The target is a Sigma-24 (FecI-like) protein from Flavobacteriaceae.

Target sequence: MTDSILIEKIAAGEKKLLPILVRRWHTTFCKKAYWILKDADLAKDIAQESWITIIDKLHTLDDPAKFKYWALRIVYNKSITVIQRNSLEQKRNKGLHVEQSDNDDAVSTENEEKKRHLLEAIKKLSIEKQNVIRLFYLENYTLKEIGDLLKISIGTVKSRLFNAREELKKRLKNNNYEN

Starting binder sequence: MRKYLIVLQRFVYVLKQRIEATGDPELISRINALEYQVNQIEANGDITEENFDDGFDKLDALIIEYHARQQ

The two are predicted to dock like this:
Amino acid sequence: MTDSILIEKIAAGEKKLLPILVRRWHTTFCKKAYWILKDADLAKDIAQESWITIIDKLHTLDDPAKFKYWALRIVYNKSITVIQRNSLEQKRNKGLHVEQSDNDDAVSTENEEKKRHLLEAIKKLSIEKQNVIRLFYLENYTLKEIGDLLKISIGTVKSRLFNAREELKKRLKNNNYEN
Amino acid sequence: MRKYLIVLQRFVYVLKQRIEATGDPELISRINALEYQVNQIEANGDITEENFDDGFDKLDALIIEYHARQQ
């Protein structure tokens, strides 16, 4: 059964099929939430909250083929909201330590190596710059959607993207100890 | 600068996958042209900030156009 058929049936009221959809996508939602939150327990909570919203709003999805991007936006939006809330709490508490998780050095294809280089470079930016870079280039958000999500103007989104690229450029130049 | 070129190449690749899924021949032609231009930066050894800025400007414009056509 394709995801499109499965989604159509669940949206039409066949809720008994929901566990199949969850089995297919839950790990992906957890991984994406973890990528943003860097907290496994919080990422699991966000993935579960996302499913509640997805189930509630699934009937609004006009094209089942768009489910992946539609659902991931729900996950990302909830994750970003938590990041912004936690950032305010951490400024008050002054206790936040940024934890960098090292990925396995598993053998990878050329494409996976380029992906790893990208992710490493992005991690060195401030959280605000990381968010606009990821949302615009990697997560398929429009400038308007980013502005709405982060509660900033489209002009601020554009300037932050420019500044994020300039900092990436500087960091990749300065952190390159070879030619 | 080579690592920054990899960043640009990766972002072009991500957009290319999305554009190919649309089947829109004009968008496909434009992303293929951009991919060729970005790959020529490495092949010609023209690794300059001006070429990266131009590549990113074209990438950004194409991302915006892609979204406008999906509306």

All structures and binding effects described here come from computation, and none has been measured.

## Phe56Trp/Tyr66Lys

The first variant carries Phe56Trp/Tyr66Lys, and predicted binding is about the same as for the starting binder. Both positions lie in the binder's third helix. Trp56 keeps the phenylalanine's contacts with target Tyr137 and Arg165 and adds a hydrogen bond to Tyr137. Lys66 hydrogen-bonds to target Asn140, which the tyrosine only grazed. However, binder Ile64 loses target Leu143, and the new bonds bring no net gain. The starting binder remains the parent sequence.

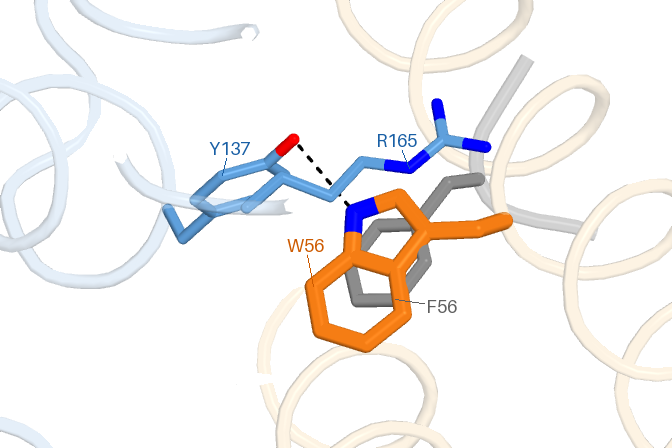
Phe56Trp beside target Tyr137 and Arg165, with the old side chain gray, the new one orange and target residues blue. Throughout, dashed lines are the polar contacts of just the one model drawn; the discussion ignores those that don't recur across predictions.

## Arg10Ile/Ile63Met

With Arg10Ile/Ile63Met, predicted affinity goes down. In the binder's first helix, Ile10 still meets target Leu118 but trades Lys115 for Lys114. In the third, Met63 keeps target Phe136 and loses Tyr137. A branched isoleucine may fit that aromatic pair better than a flexible methionine, though either substitution could be responsible. Neither is kept.

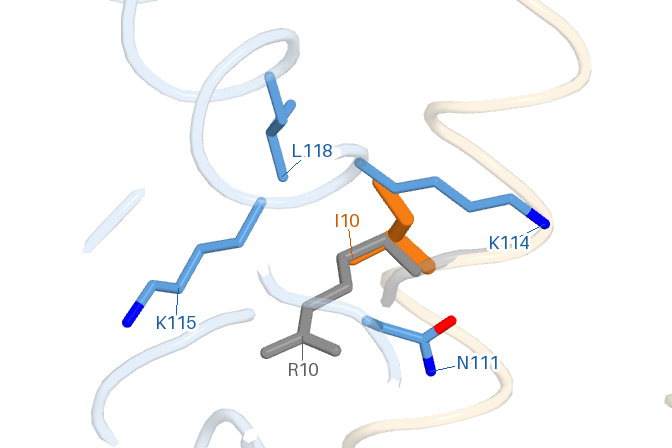
Arg10Ile with target Asn111, Lys114, Lys115 and Leu118.

## Lys3Arg/Phe56Tyr

In silico, the affinity of Lys3Arg/Phe56Tyr declines relative to the parent sequence. Arg3, early in the first helix, gains a hydrogen bond to target His117, but the binder shifts. Tyr56 rests against target Lys169 instead of Tyr137 and Arg165, and binder Phe11 loses target Ile133. The added hydroxyl may be awkward in the space phenylalanine occupied, although its effect is not isolated. The variant is dropped.

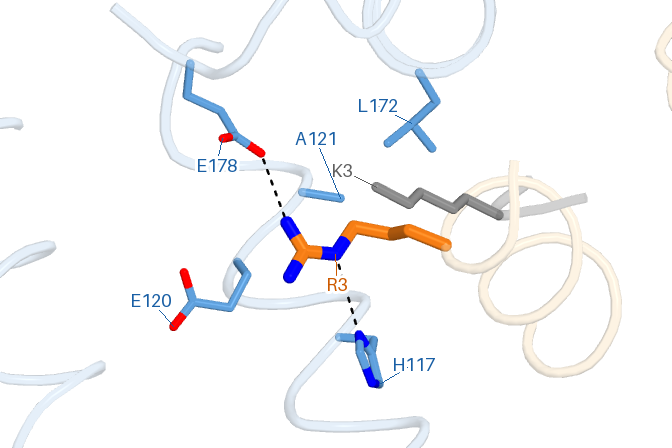
Lys3Arg near target His117, Leu172 and Glu178.

## Phe11Met/Asp60Pro

Phe11Met/Asp60Pro makes the predicted hold on the target far looser, and the binder can no longer be placed reliably. In the parent sequence, Phe11 sits among target Leu118, Ile133, Tyr137 and Leu138, while Asp60 hydrogen-bonds to target Tyr137 and forms a salt bridge with Arg165. Proline can make neither bond and tends to disrupt helices. It is the likelier cause, but methionine may contribute. Both are discarded.

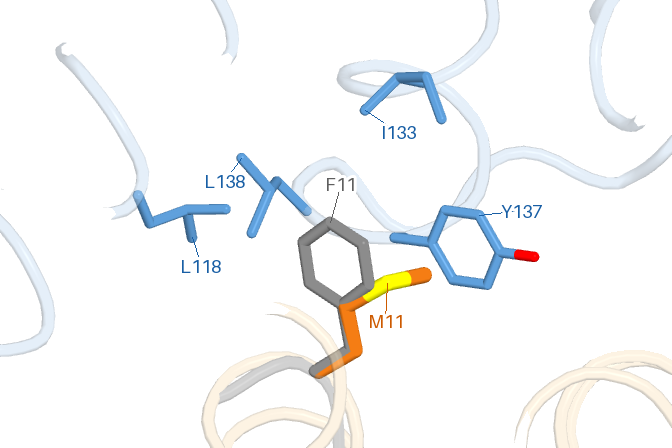
Phe11Met laid onto the earlier design's pose, with target Leu118, Ile133, Tyr137 and Leu138.

## Arg10Tyr/Tyr66Lys

The binder next receives Arg10Tyr/Tyr66Lys, and the predicted outcome is an improvement. Tyr10 retains the arginine's contacts with target Lys115 and Leu118 and adds Lys114 and Leu138. A broad, neutral ring can lie against leucines and the hydrocarbon stems of lysines without bringing another positive charge close. Lys66 again bonds to target Asn140. Since Lys66 gave no net gain alongside Trp56, Tyr10 is the more probable contributor. This variant becomes the parent sequence.

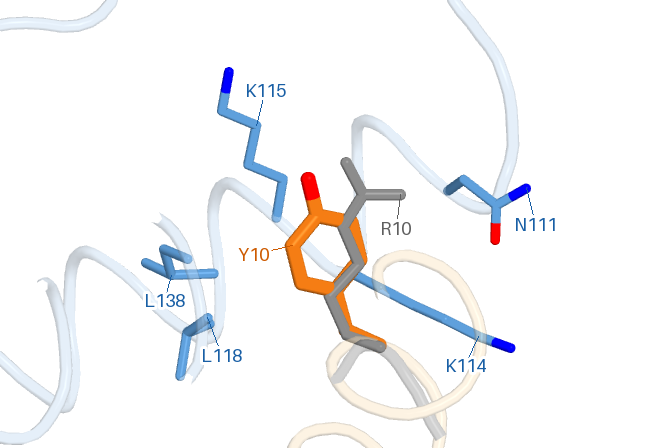
Arg10Tyr among target Asn111, Lys114, Lys115, Leu118 and Leu138.

## Arg18Gln/Lys66Asp

Predicted affinity falls with Arg18Gln/Lys66Asp. Arg18, in the first helix, hydrogen-bonds to the backbone of target Tyr137 and Leu138, whereas the shorter glutamine bonds only to Asn140. Asp66 gives up the lysine's bond to that same asparagine and scarcely reaches it. Binder His67 gains bonds to target Asn140, apparently without compensating. The parent sequence stands.

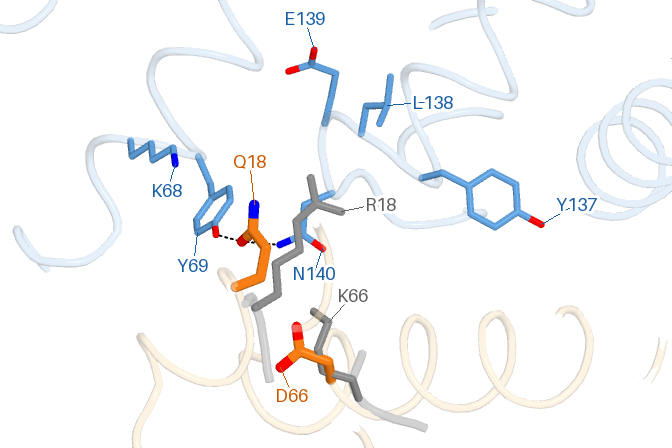
Arg18Gln/Lys66Asp near target Tyr137, Leu138, Glu139 and Asn140.

## Asp60Pro/Lys66Tyr

The computed affinity of Asp60Pro/Lys66Tyr is far below that of the parent sequence. Pro60 touches target Phe136 and Arg165, but the salt bridge and the hydrogen bond to Tyr137 are gone. Tyr66 loses the bond to target Asn140. That tyrosine was tolerated in the starting binder, while both proline variants fare very poorly, which points to Pro60. Lost polar contacts and a distorted helix could both matter. Neither substitution is retained.

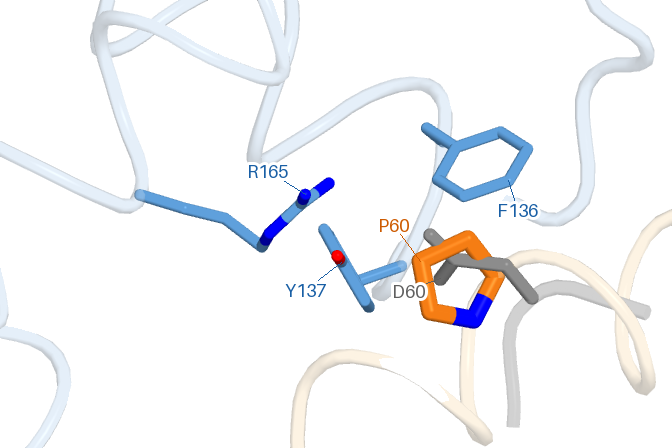
Asp60Pro facing target Phe136, Tyr137 and Arg165.

## Tyr4Phe/Arg18Phe/Ile64Leu

With Tyr4Phe/Arg18Phe/Ile64Leu, the modelled hold is about as tight as before. In the first helix, Phe4 meets target Leu168, Lys169 and Leu172 just as tyrosine did, suggesting the hydroxyl is dispensable. Phe18 gives up the backbone bonds but stays against target Asn140. In the third helix, Leu64 makes fuller contact with target Phe136 and Leu143, while Glu49 loses its salt bridge to target Lys169. Gains and losses may cancel, and the parent sequence is unchanged.

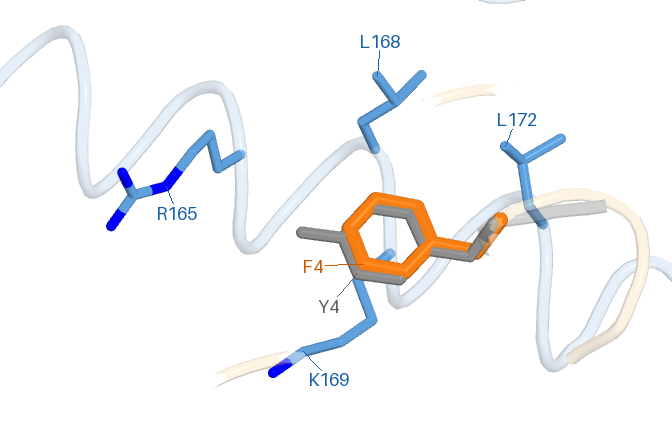
Tyr4Phe with target Arg165, Leu168, Lys169 and Leu172.

## Lys3Leu/His67Leu

The substitutions Lys3Leu/His67Leu lead to a decline in predicted binding. In the parent sequence, Lys3 forms a salt bridge with target Glu178, and its backbone bonds to His117. Leucine stays near His117 and Leu172 but makes neither bond. Late in the third helix, Leu67 keeps target Thr142 and loses Asn140. A purely hydrophobic side chain may suit this polar loop poorly, though the two effects cannot be separated. The variant is set aside.

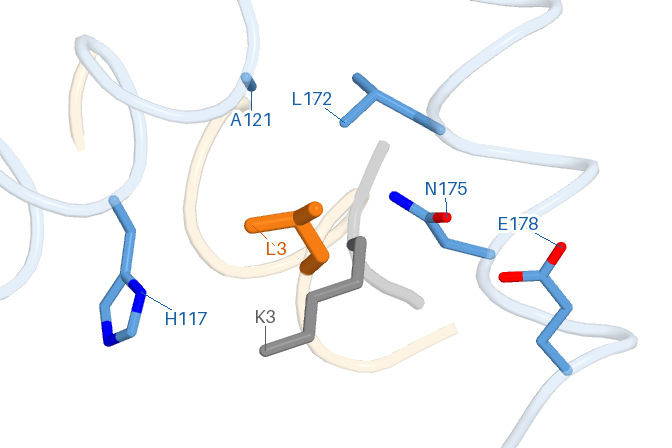
Lys3Leu near target His117, Leu172, Asn175 and Glu178.

## Arg18Phe/Phe56Trp

For Arg18Phe/Phe56Trp, predicted affinity goes up. Phe18 replaces the arginine's backbone bonds with ring contacts to target Leu138 and Asn140. Trp56 lies against target Tyr137 and Arg165, and its indole NH allows a hydrogen bond to Tyr137 that phenylalanine cannot make. Binder Asp53 and Asp57 also gain salt bridges to target Arg165.

Each substitution has already appeared in a variant with no net effect, so the benefit may depend on their pairing or on the surrounding sequence. Both enter the parent sequence.

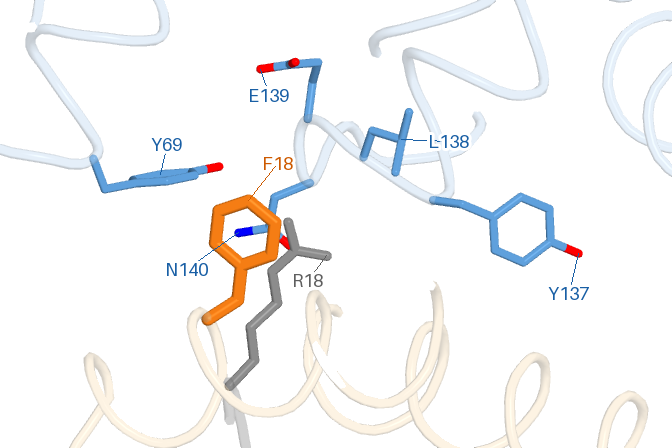
Arg18Phe beside target Tyr137, Leu138, Glu139 and Asn140.

## Tyr13Phe/His67Glu

In the model, Tyr13Phe/His67Glu binds far more weakly than the parent sequence. Phe13, in the first helix, preserves the contact with target Asn111. Glu67, however, leaves target Asn140, Tyr141 and Thr142 for Leu143 and Lys158, losing the histidine's bond to the Tyr141 backbone. The binder shifts, and its Phe11 and Val14 both lose target Leu138. These changes suggest that His67 helps position the binder on the loop. The variant is dropped.

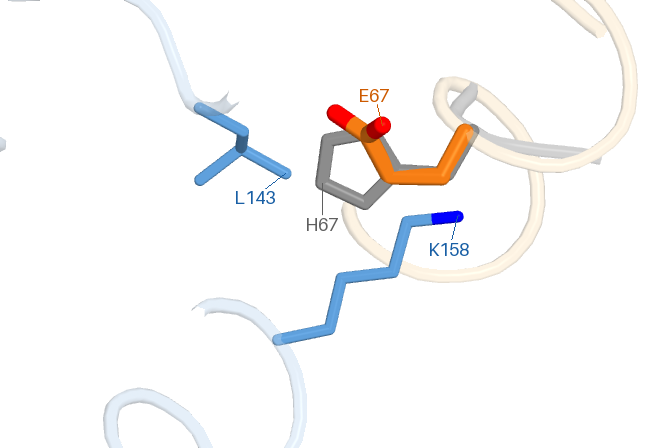
His67Glu with target Leu143 and Lys158, the old binder laid onto the new pose.

## Tyr10Asn/Phe11His/Ile64Thr

Tyr10Asn/Phe11His/Ile64Thr greatly loosens the predicted hold, and the binder adopts a different pose. Asn10 leaves the patch around target Leu118 and bonds to Lys169. His11 loses target Leu118 and Leu138, lying instead by Phe136, Tyr137 and Arg165, and Thr64 has no consistent partner. All three side chains become more polar, which probably removes the hydrophobic fit that sets the binder's orientation. None is carried forward.

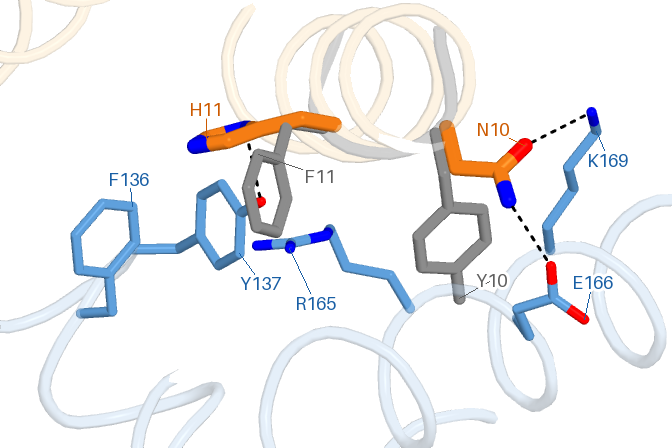
Phe11His/Tyr10Asn with target Phe136, Tyr137, Arg165 and Lys169, the old binder laid onto the new pose.

## Phe11Leu/Ile47Thr/Ile64Leu

The next variant, Phe11Leu/Ile47Thr/Ile64Leu, improves predicted binding. Leu11 keeps only target Tyr137, giving up Leu118 and Leu138. Position 47 lies in a binder loop and makes no lasting target contact with either side chain. Leu64 engages target Phe136 and Leu143, where isoleucine only brushed Phe136. Binder Glu49 and Asp53 now pair with target Lys173.

A smaller residue at 11 may let the helices settle differently, but the contacts do not fully explain the gain, and Leu64 was earlier part of a neutral variant. All three join the parent sequence.

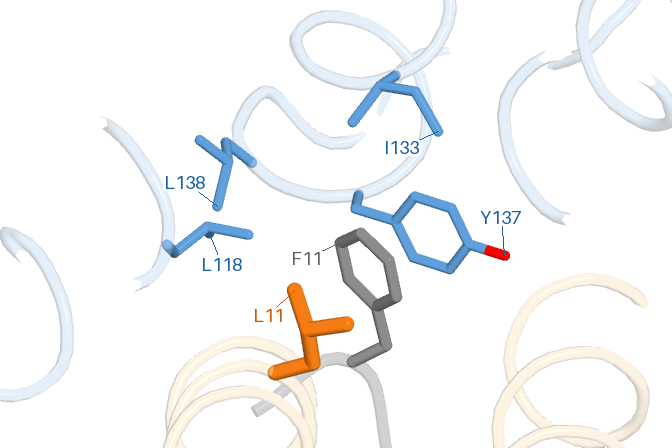
Phe11Leu with target Leu118, Ile133, Tyr137 and Leu138.

## Lys3Met/Tyr13Phe/Glu49Met

Predicted affinity stays roughly flat with Lys3Met/Tyr13Phe/Glu49Met. Met3 lies against target His117 and Leu172, which the lysine now barely reaches, and Phe13 keeps target Asn111. In the third helix, Met49 still touches target Lys173 but cannot form the salt bridge. That charge pair seems dispensable, unless the added contact at position 3 offsets its loss. The parent sequence is retained.

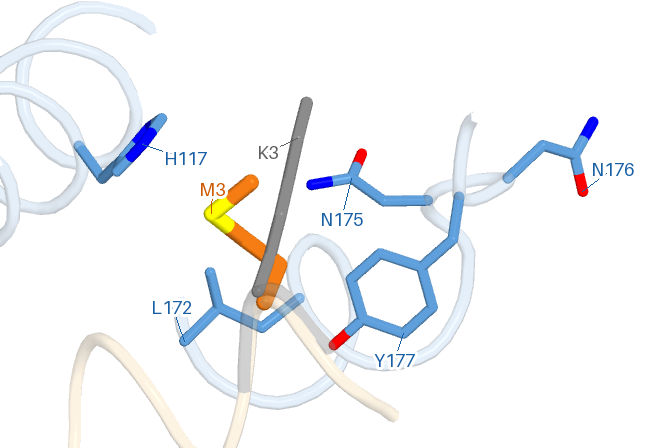
Lys3Met near target His117, Leu172 and Asn175.

## Lys3Glu/Tyr4Leu/Ile6Gln

In silico, Lys3Glu/Tyr4Leu/Ile6Gln is on par with the parent sequence. Glu3 remains at the fringe of the interface, Leu4 keeps the tyrosine's contacts with target Lys169, Leu172 and Lys173, and Gln6 stays against target Lys114 while hydrogen-bonding to His117. The pose shifts and binder Trp56 loses target Leu172, yet the start of the first helix appears tolerant here. With no gain, the variant is not adopted.

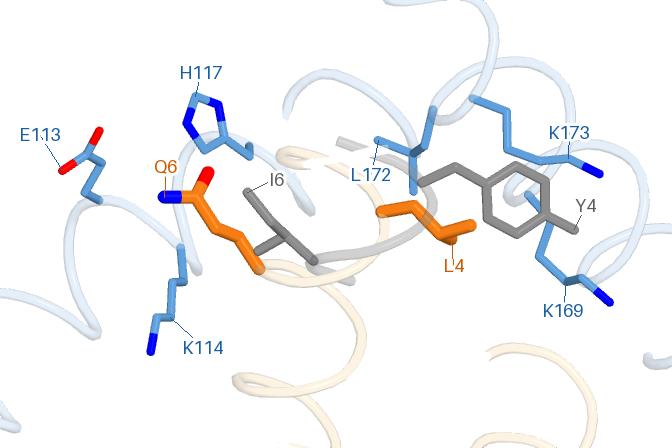
Tyr4Leu/Ile6Gln with target Lys114, His117, Lys169, Leu172 and Lys173.

## Ile6Leu/Leu11Glu

Ile6Leu/Leu11Glu leaves the predicted hold much looser, with no dependable placement of the binder. In the parent sequence, Ile6 touches target Lys114 and His117, and Leu11 touches Tyr137. Ile6Leu is a conservative exchange at a position that has tolerated glutamine. Glu11 is therefore the stronger suspect, since it would put a charge on a hydrophobic patch where shedding water is costly. Both are discarded.

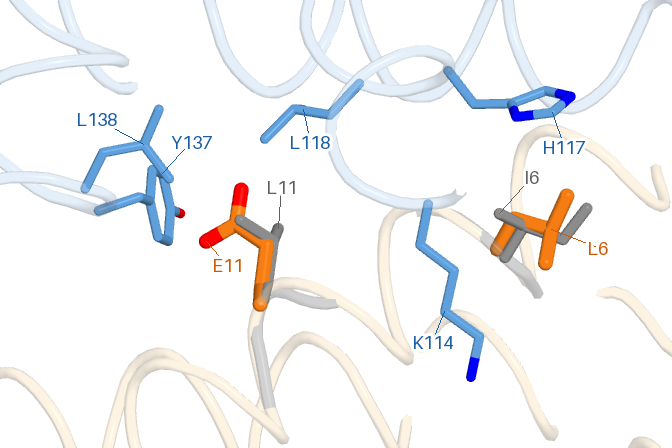
Leu11Glu/Ile6Leu laid onto the earlier design's pose, with target Lys114, His117, Leu118, Tyr137 and Leu138.

## Tyr13Phe/Gln71Glu

The binder is given Tyr13Phe/Gln71Glu, with essentially no change in predicted binding. Phe13 meets target Asn111 as tyrosine does, and the terminal residue 71 has no stable target contact in either form. This second neutral result with Phe13 suggests that His67Glu caused the large decline when those two were combined. The parent sequence stays.

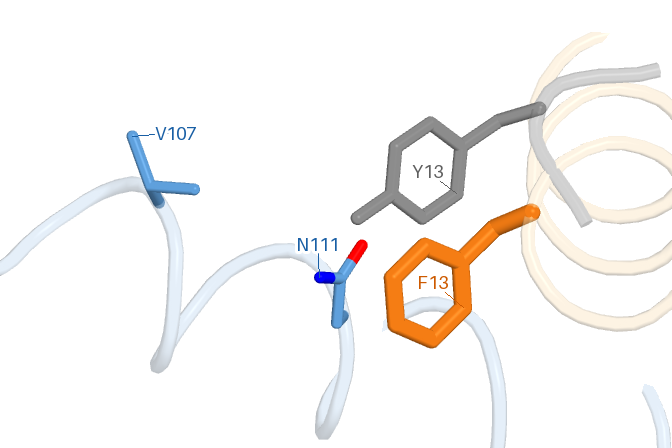
Tyr13Phe beside target Val107 and Asn111.

## Tyr10Arg/Phe18Tyr/Trp56Phe

Predicted affinity drops sharply with Tyr10Arg/Phe18Tyr/Trp56Phe. Arg10 loses target Asn111 and brings a positive charge close to Lys115. Phe56 loses the hydrogen bond to target Tyr137 and the contacts with Leu168 and Leu172. Tyr18 gains a bond to the backbone of target Leu138 and touches Tyr69, but loses Glu139. The result is consistent with Tyr10 and Trp56 being valuable, though it isolates none of the three. The variant is not kept.

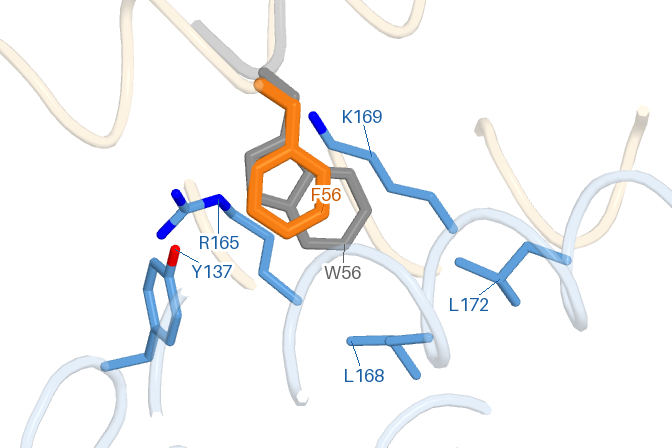
Trp56Phe with target Tyr137, Arg165, Leu168, Lys169 and Leu172.

## The resulting binder

The best design overall is the parent sequence established by Phe11Leu/Ile47Thr/Ile64Leu, which also carries Arg10Tyr/Tyr66Lys and Arg18Phe/Phe56Trp. Its predicted binding is far better than the starting binder's, and its interface is modelled with confidence.

Final binder sequence: MRKYLIVLQYLVYVLKQFIEATGDPELISRINALEYQVNQIEANGDTTEENFDDGWDKLDALILEKHARQQ

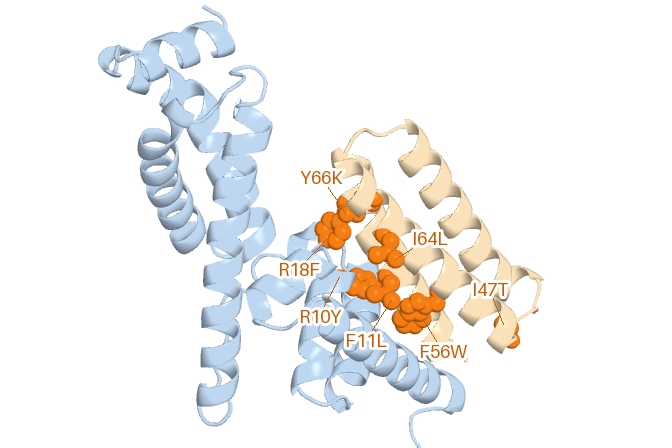
The final complex, with the target pale blue, the binder pale orange and side chains that differ from the start as orange spheres.

## What the predictions favor

The predictions favor a binder whose first and third helices converge on target Tyr137. In the first helix, they prefer a neutral aromatic at position 10, where tyrosine covers target Leu118 and the neighboring lysines. Position 11 suits leucine or phenylalanine, and Phe18 fits against target Leu138 and Asn140.

In the third helix, Trp56 combines broad contact with a hydrogen bond to target Tyr137, and Asp60 links that tyrosine to Arg165. Ile63 and Leu64 supply hydrophobic contact around target Phe136, while Lys66 and His67 offer hydrogen bonds to Asn140. Binder positions 4, 6, 13, 49 and 71 appear more forgiving, as does position 3 in the final background.

The main things to avoid are proline at 60, polar or charged residues at 11, arginine or a small polar residue at 10, and glutamate or leucine in place of His67. These preferences are inferred from substitutions made in groups, so each may depend on the rest of the binder.